Minibinder design against a LytTR family regulator

The target was a LytTR family transcriptional regulator from Spirochaetales, or possibly a single domain of it. The site covered several strands, nearby loops and a little helix, and it mixed hydrophobic, polar and charged side chains. All structures and binding changes described here were computed, and none was measured.

Target sequence: MQTQIRIEKCERPYCVIHTSEETEGIKTIVEKISMMDESGHKAVITGWDGDYCIQVKQQNILRVYSLDKKVYLECEGEEEPLLLKLRLYEFEELAGRCGWTDFIRISNTDIVNLSKVEKFDMSLSGVVKVNYGNGRFAIVSRRYMNKIKSQILMTRK

Starting binder, a helical design of 63 residues: QRRIIIEVLLITFYETLRTTDDETAWDVFWDGVSWFVTRGELTSDDVDLLFKEARKIVRRLRQ

This is the structural model for those sequences.
């Protein structure tokens, strides 16, 4: 397949495949491109609703948490969490490899998406609550407190 | 049920504080609170109450 880059004024990059026939190979290529961000990194992860496989855009993930030896994705616009078939540390490693820099571990059980945090509630001295929408929150554990306070000072949120 | 969770967490904190050291007691307490928050069983006000009551316990035992 021939490729080229055309530089022109546009709001965001897009791609068009010129083909005489819509083959399964062409459909597969389009699908793979649509799962990438503008930097060419993976932009989605698979979550499970029972037997249903759902592709979740990483920016729509509010929180990743472990409960009863299972890991869950809490997603924007979803009422129920999705099952993630990764351990919490494996998600953390995947996020690092994919350049998903807004996910921060706040405890042994919780990773939050800083881009979706509404506020850090520090109204009680020495306790940090992370509010991530609709009254939902998580707390920063003692072991992670110094890291998170450093992160808060570096951001302007 | 939330009342029972709060009472158990505070009783456990009191006992671990009395029988061990402050660091161990706070680690156990903090982990317990976090665990119930993750389960959706404690509100933000419950967490405030828990930490305020835990701090009162420390002041009484360490005076």
């Amino acid at each position: 397949m021939q490729t080229q880059i055309r530089i022109e004024k546009c709001e965001r990059p897009y791609c068009v495949i010129h083909t005489s026939e819509e083959t399964e190979g062409i459909k597969t290529i389009v699908e793979k491109i649509s799962m990438m961000d503008e930097s060419g990194h993976k932009a989605v992860i698979t979550g499970w609703d029972g037997d249903y496989c759902i592709q979740v855009k990483q920016q729509n993930i509010l929180r990743v948490y472990s409960l009863d030896k299972k890991v869950y994705l809490e997603c924007e616009g979803e009422e129920e969490p999705l099952l993630l078939k990764l351990r919490l540390y494996e998600f953390e490693e995947l996020a690092g490899r994919c350049g998903w820099t807004d996910f921060i571990r706040i405890s042994n059980t919780d990773i939050v998406n800083l881009s979706k945090v509404e506020k850090f509630d520090m109204s009680l001295s020495g306790v940090v609550k992370v509010n991530y929408g609709n009254g939902r929150f998580a707390i920063v554990s003692r072991r992670y407190m110094n890291k998170i306070k450093s992160q808060i000072l570096m951001t302007r949120k | 049920q939330r009342r029972i969770i709060i009472e158990v967490l505070l009783i456990t904190f009191y006992e671990t504080l009395r029988t061990t050291d402050d660091e161990t007691a706070w680690d156990v307490f903090w982990d317990g609170v976090s665990w119930f928050v993750t389960r959706g069983e404690l509100t933000s006000d419950d967490v405030d109450l828990l930490f305020k009551e835990a701090r009162k316990i420390v002041r009484r035992l360490r005076q």

Each mutant was made from the current lead, initially the starting design, and compared with it. Swaps always refer to the binder.

Arg55Asn shortened a helix 3 residue that hydrogen-bonded to the backbone of target Ser125. The mutant was predicted to underperform the current lead by a wide margin and was dropped. It could not be placed reliably on the target, so its contacts were unknown. In this background, asparagine may have lacked the reach of arginine.

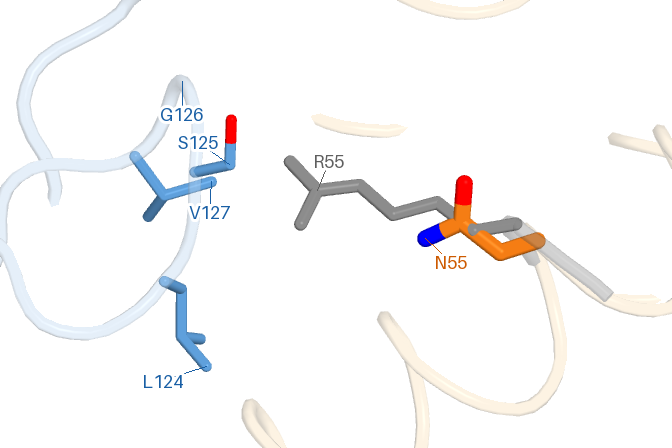
Arg55Asn, with the old side chain in gray, the new one in orange, and target Leu124, Ser125, Gly126 and Val127 in blue. Only one of the repeated predictions is pictured each time, with dashes for its possible hydrogen bonds; a bond that most other predictions lack is treated as absent in the text.

Trp30Leu/Ser44Leu altered both contacting helices. Trp30 lay against target Val127, Ser141 and Arg142 and bonded to the Val140 backbone, while Ser44 hydrogen-bonded to target Lys129 and touched Phe137. In the predictions, the pair appeared to compromise binding severely. No dependable pose emerged. Leucine's side chain cannot form hydrogen bonds, which may have mattered at either position.

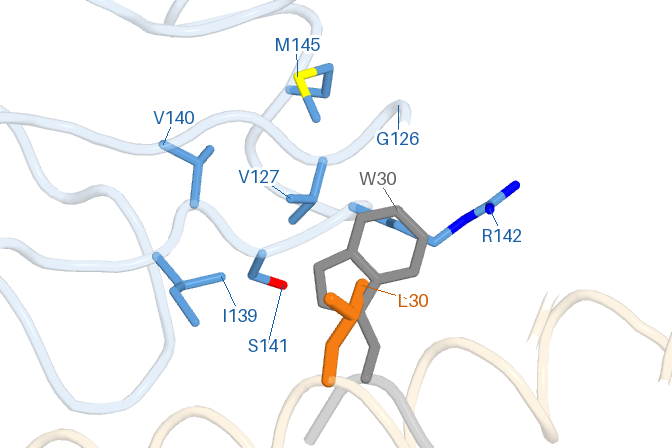
Trp30Leu beside target Val127, Val140, Ser141 and Arg142.

Arg39Thr/Ser44Thr/Phe51Leu changed Ser44 and two other contacts. Arg39 rested on target Leu67 and formed a salt bridge with Asp68, and Phe51 sat on target Leu124 and Val127. As a result of these swaps, predicted affinity fell sharply. The binder's placement was uncertain. Loss of the salt bridge, a smaller hydrophobic contact or crowding by the added methyl at position 44 could each have contributed.

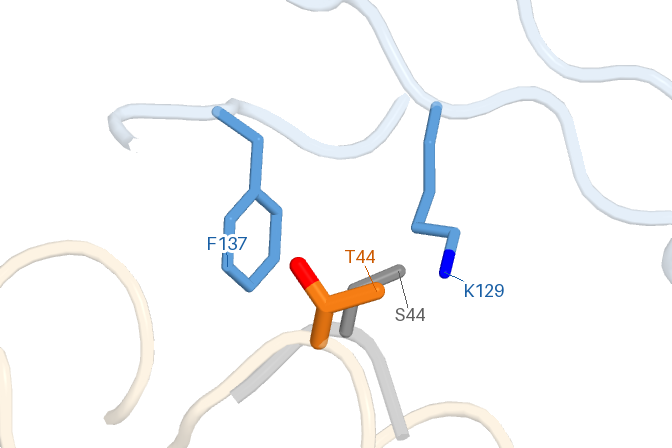
Ser44Thr beside target Lys129 and Phe137.

Thr38Met/Asp48Tyr/Arg55Tyr replaced three polar residues. Thr38 touched target Tyr65 and bonded to Asp110, Asp48 paired with target Lys129, and Arg55 reached target Ser125. The modelled mutant fell far short of the current lead and had no trustworthy pose. Bulky, uncharged side chains were probably poor substitutes at one or more of these polar contacts.

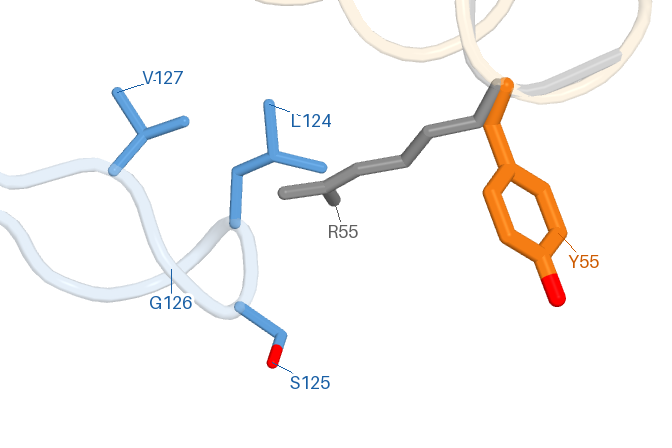
Arg55Tyr laid onto the earlier design's pose, near target Leu124 through Val127.

Asp31Glu/Val47Tyr combined a swap at Asp31, which had no persistent target contact, with one at Val47, which nestled against target Lys129 and Phe137. Computed binding appeared to suffer greatly, and no clear binding arrangement was found. Tyrosine may have been too large for the valine's space, although that swap was not tested alone.

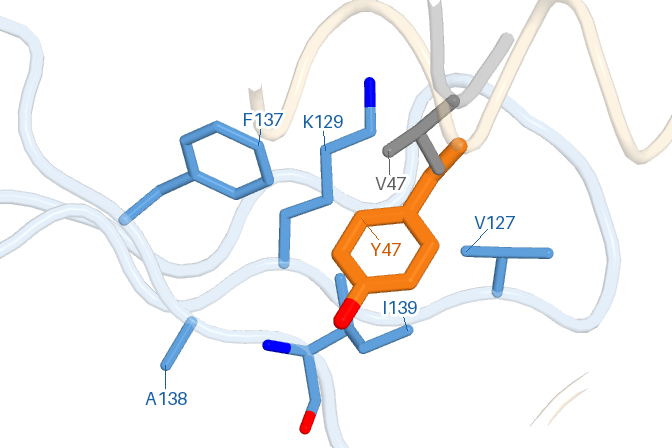
Val47Tyr overlaid on the earlier design's pose, with target Val127, Lys129, Phe137 and Ile139.

Asp27Trp replaced a helix 2 residue that formed a salt bridge with target Arg142. Predicted affinity decreased as a result. The tryptophan leaned on target Arg143 and binder Ser44 gained packing against target Lys129, but binder Phe51 and Lys52 both lost touch with target Leu124. An acid seemingly suited this pair of arginines better than an aromatic ring did.

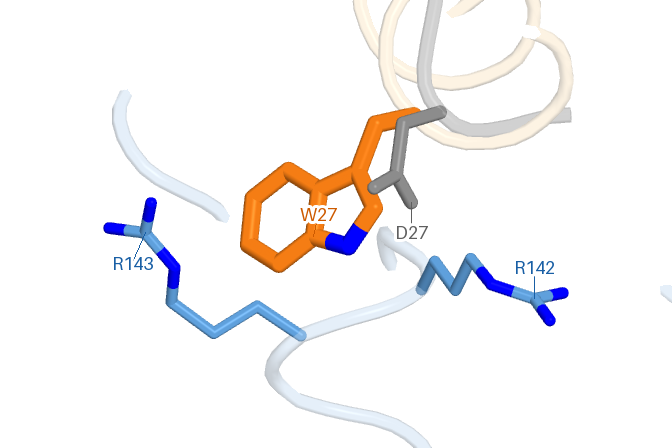
Asp27Trp beside target Arg142 and Arg143.

Glu23Lys/Ser34Trp/Arg39Val ran along helix 2. Glu23 paired with target Arg142, Ser34 touched target Ile139, and Arg39 met target Leu67 and Asp68. The mutant was predicted to trail the current lead badly, and its contacts could not be assigned. Possible causes included charge repulsion from target Arg142, crowding at position 34 and the removal of two salt bridges.

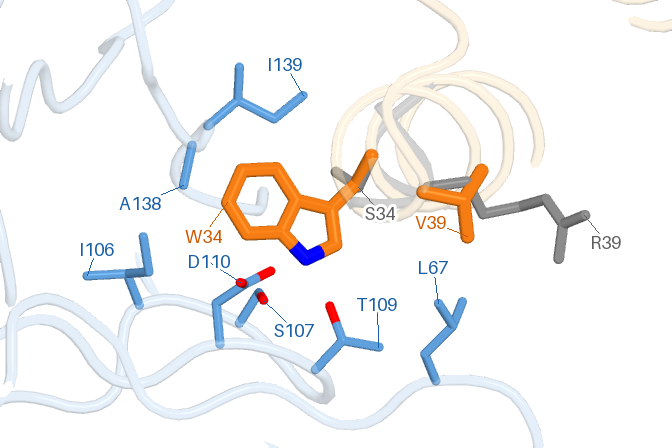
Arg39Val and Ser34Trp laid onto the earlier design's pose, near target Leu67, Thr109, Asp110 and Ile139.

Ser44Leu/Arg55Tyr exchanged the helix 3 residues that hydrogen-bonded to target Lys129 and Ser125, respectively. The swaps appeared to weaken modelled binding drastically, leaving the pose unresolved. Both had featured in earlier unfavorable mutants, but neither had been isolated, so the loss could have come from either polar contact.

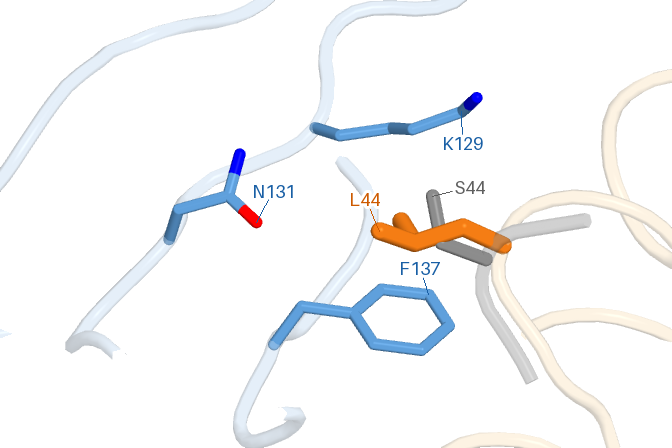
Ser44Leu beside target Lys129, Asn131 and Phe137.

Asp48Arg/Phe51Met/Arg55Met reworked the face of helix 3 that met target Lys129, Leu124, Val127 and Ser125. With these swaps, expected affinity dropped steeply. No convincing complex was obtained. Putting a positive charge where an acid had paired with target Lys129 was one plausible cause, alongside the loss of the aromatic ring.

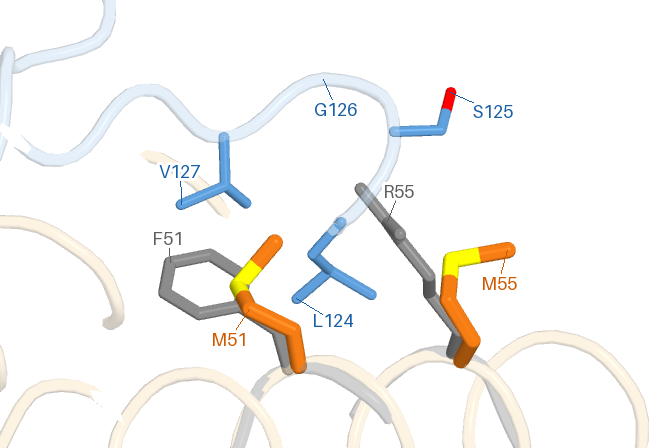
Arg55Met and Phe51Met overlaid on the earlier design's pose, near target Leu124 through Val127.

Trp35Arg/Asp45Ser changed Trp35, which only grazed target Asp68, and Asp45, which had no regular partner on the target. The mutant was predicted to outperform the starting design and became the current lead. Neither new residue held a steady contact, so the contacts did not explain the gain. Replacing a possibly exposed tryptophan with a polar residue may have helped.

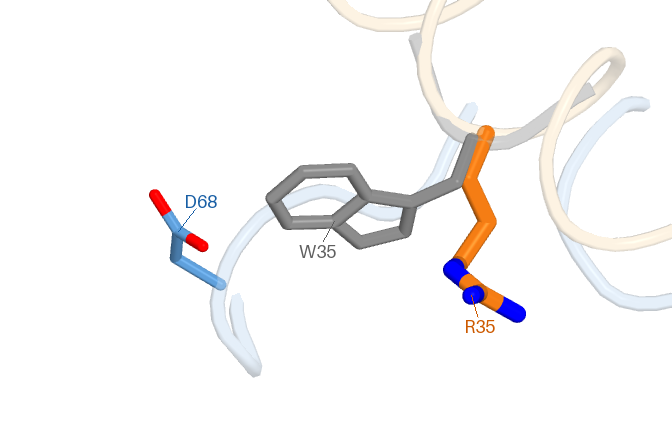
Trp35Arg near target Asp68.

Thr24Glu added a negative charge at a helix 2 position with no lasting target contact. It appeared to boost predicted binding and was carried forward. The glutamate also made no lasting contact. Better helix formation or longer-range attraction to the target's arginines was conceivable, but neither was demonstrated.

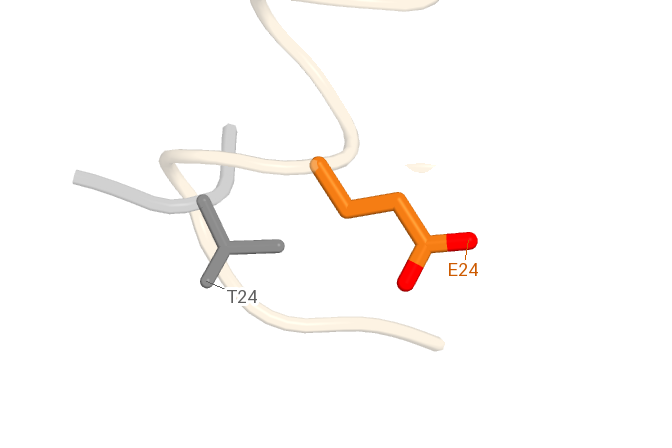
Thr24Glu, with no target residue close enough to be drawn.

Leu9Ala/Trp30Glu altered Leu9 in helix 1, which did not engage the target, and Trp30, which by then lay against target Ser107, Ile139, Val140 and Ser141 and bonded to the Val140 backbone. Computed affinity increased as a result, and both swaps were kept. Ala9 made no steady contact, while Glu30 touched target Ser141 and hydrogen-bonded to the Arg142 backbone. Binder Val33 gained target Ile139, binder Val47 moved from target Ile139 to Val127, and binder Asp48 traded packing on target Leu124 for a bond to Ser123. Binder Arg35 lost a salt bridge to target Asp68 seen in the preceding lead. A carboxylate is a good partner for a backbone NH, which may explain the gain, though Leu9Ala could have shared in it.

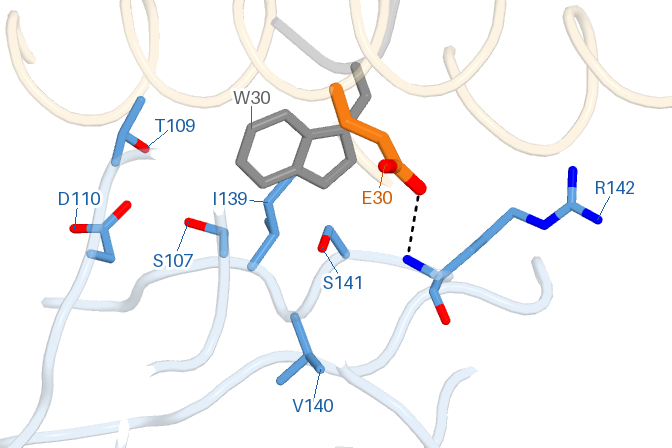
Trp30Glu among target Ser107, Ile139, Val140, Ser141 and Arg142.

Thr16Asp/Ser44Gln changed a non-contacting helix 1 residue and the serine that bonded to target Lys129 and touched Phe137. In the model, this mutant greatly underperformed the current lead. Gln44 still touched both target residues but made neither of the serine's hydrogen bonds. The pose shifted, and binder Phe51 lost target Ile139. The small serine probably helped position helix 3, although Asp16, still off the interface, might have disturbed the fold.

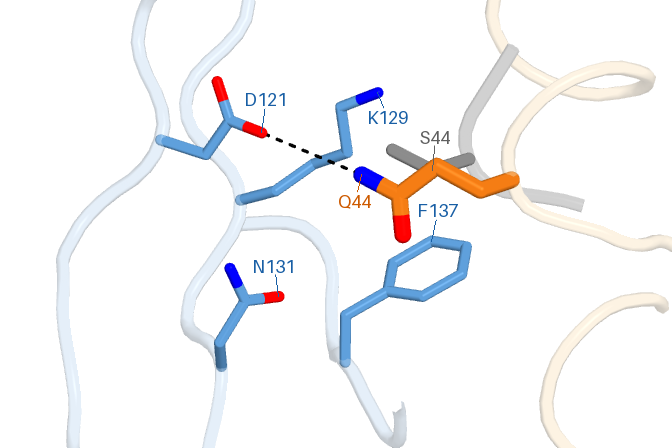
Ser44Gln beside target Asp121, Lys129, Asn131 and Phe137.

Glu30Trp/Ser34Thr/Phe51Leu replaced the glutamate at target Ser141 and Arg142, a serine that brushed target Thr109, Asp110 and Ile139, and the ring lying on target Val127 and Ile139. The set appeared to damage predicted binding heavily. Trp30 met target Val127 and Ile139 without a backbone bond, Thr34 remained marginal, and Leu51 touched target Ser125 and Val127 but not Ile139. Binder Trp26, Val33 and Arg35 lost their packing on target Arg142, Ile139 and Leu67, respectively. The swaps together seemed to loosen the seating of helix 2.

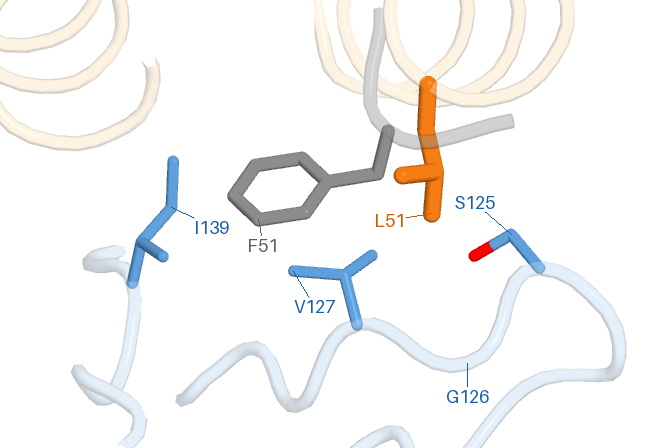
Phe51Leu beside target Ser125, Gly126, Val127 and Ile139.

Phe36His/Phe51Trp/Arg55Asn changed Phe36, which had no stable target contact, along with Phe51 on target Val127 and Ile139 and Arg55 at the target Ser125 backbone. Predicted affinity rose, and the mutant became the current lead. His36 stayed out of contact, Trp51 kept both partners and added target Ser125, and Asn55 preserved the backbone bond. Binder Val47 regained target Ile139, while binder Asp48 lost a bond to target Ser125. Arg55Asn alone had fared very poorly in the starting design, so its effect evidently depended on context. The larger neighboring ring or the earlier swaps may have let a shorter side chain suffice.

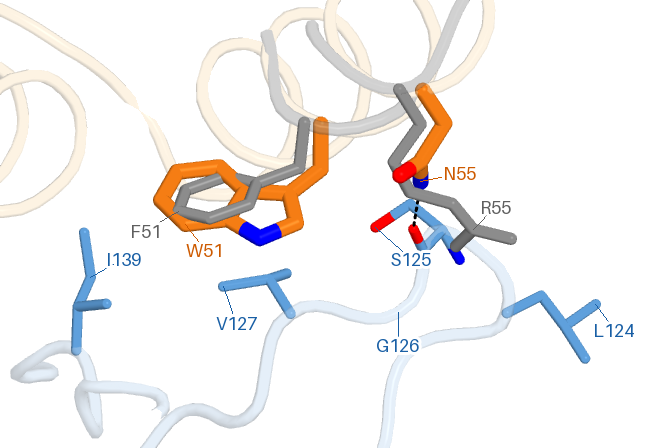
Phe51Trp and Arg55Asn beside target Leu124 through Val127 and Ile139.

Glu30Ile replaced the glutamate that touched target Ser141 and bonded to the Arg142 backbone. It was predicted to underperform the current lead and was not kept. Ile30 rested on both target residues without the hydrogen bond. Binder Asp48 and Lys52 picked up target Leu124, and binder Trp51 bonded to the target Gly126 backbone, but binder Val33, Val47 and Asp48 lost target Ile139, Val127 and Ser123, respectively. This single swap suggested that packing alone at position 30 could not replace the polar contact.

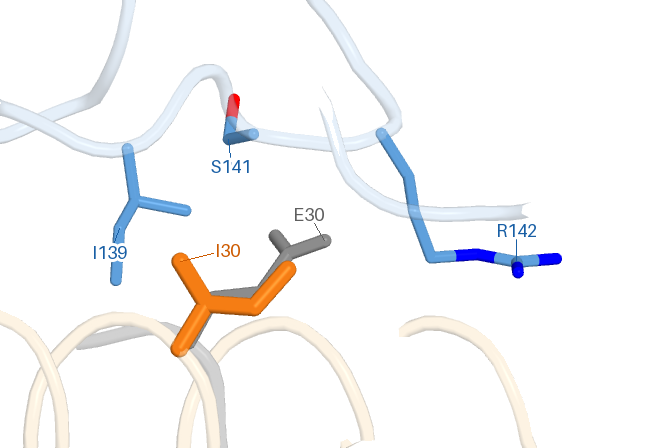
Glu30Ile beside target Ile139, Ser141 and Arg142.

The best design overall carried Leu9Ala/Thr24Glu/Trp30Glu/Trp35Arg/Phe36His/Asp45Ser/Phe51Trp/Arg55Asn. It was predicted to bind far better than the starting design, and its interface was modelled with confidence.

Final sequence: QRRIIIEVALITFYETLRTTDDEEAWDVFEDGVSRHVTRGELTSSDVDLLWKEANKIVRRLRQ

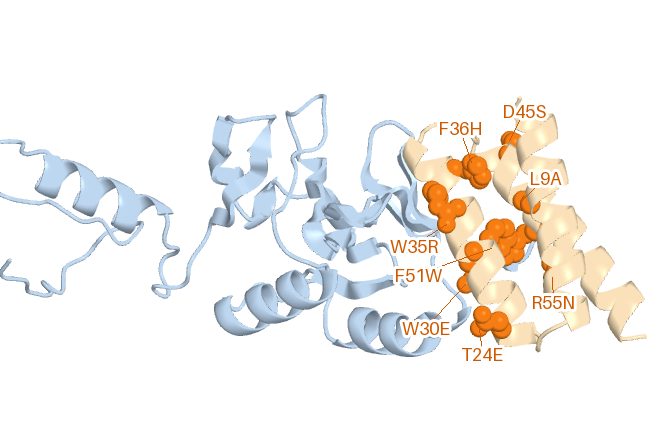
The whole final complex, with the target in pale blue, the binder in pale orange and side chains that differ from the start as orange spheres.

On helix 2, the predictions favored acids facing the target's arginines: binder Glu23 and Asp27 paired with target Arg142 and Arg143, while binder Trp26 lay against target Arg142 and binder Glu30 bonded to its backbone. Further along, binder Val33 and Val37 covered target Ile139 and Phe137, and binder Thr38 met target Arg63 and Tyr65. Binder Arg35 and Arg39 rested on target Leu67, with Arg39 also pairing with target Asp68.

On helix 3, they favored a small hydrogen-bonding serine at 44 and an acid at 48 for target Lys129, a compact hydrophobic residue at 47 and a large aromatic at 51 over target Val127 and Ile139, and a hydrogen-bonding residue at 55 for the target Ser125 backbone. Single swaps argued against tryptophan at 27, isoleucine at 30 and, in the starting background, asparagine at 55. Combined swaps argued less directly against enlarging positions 44 or 47, shrinking 51, or removing or reversing the charges that formed the salt bridges at 23, 39 and 48.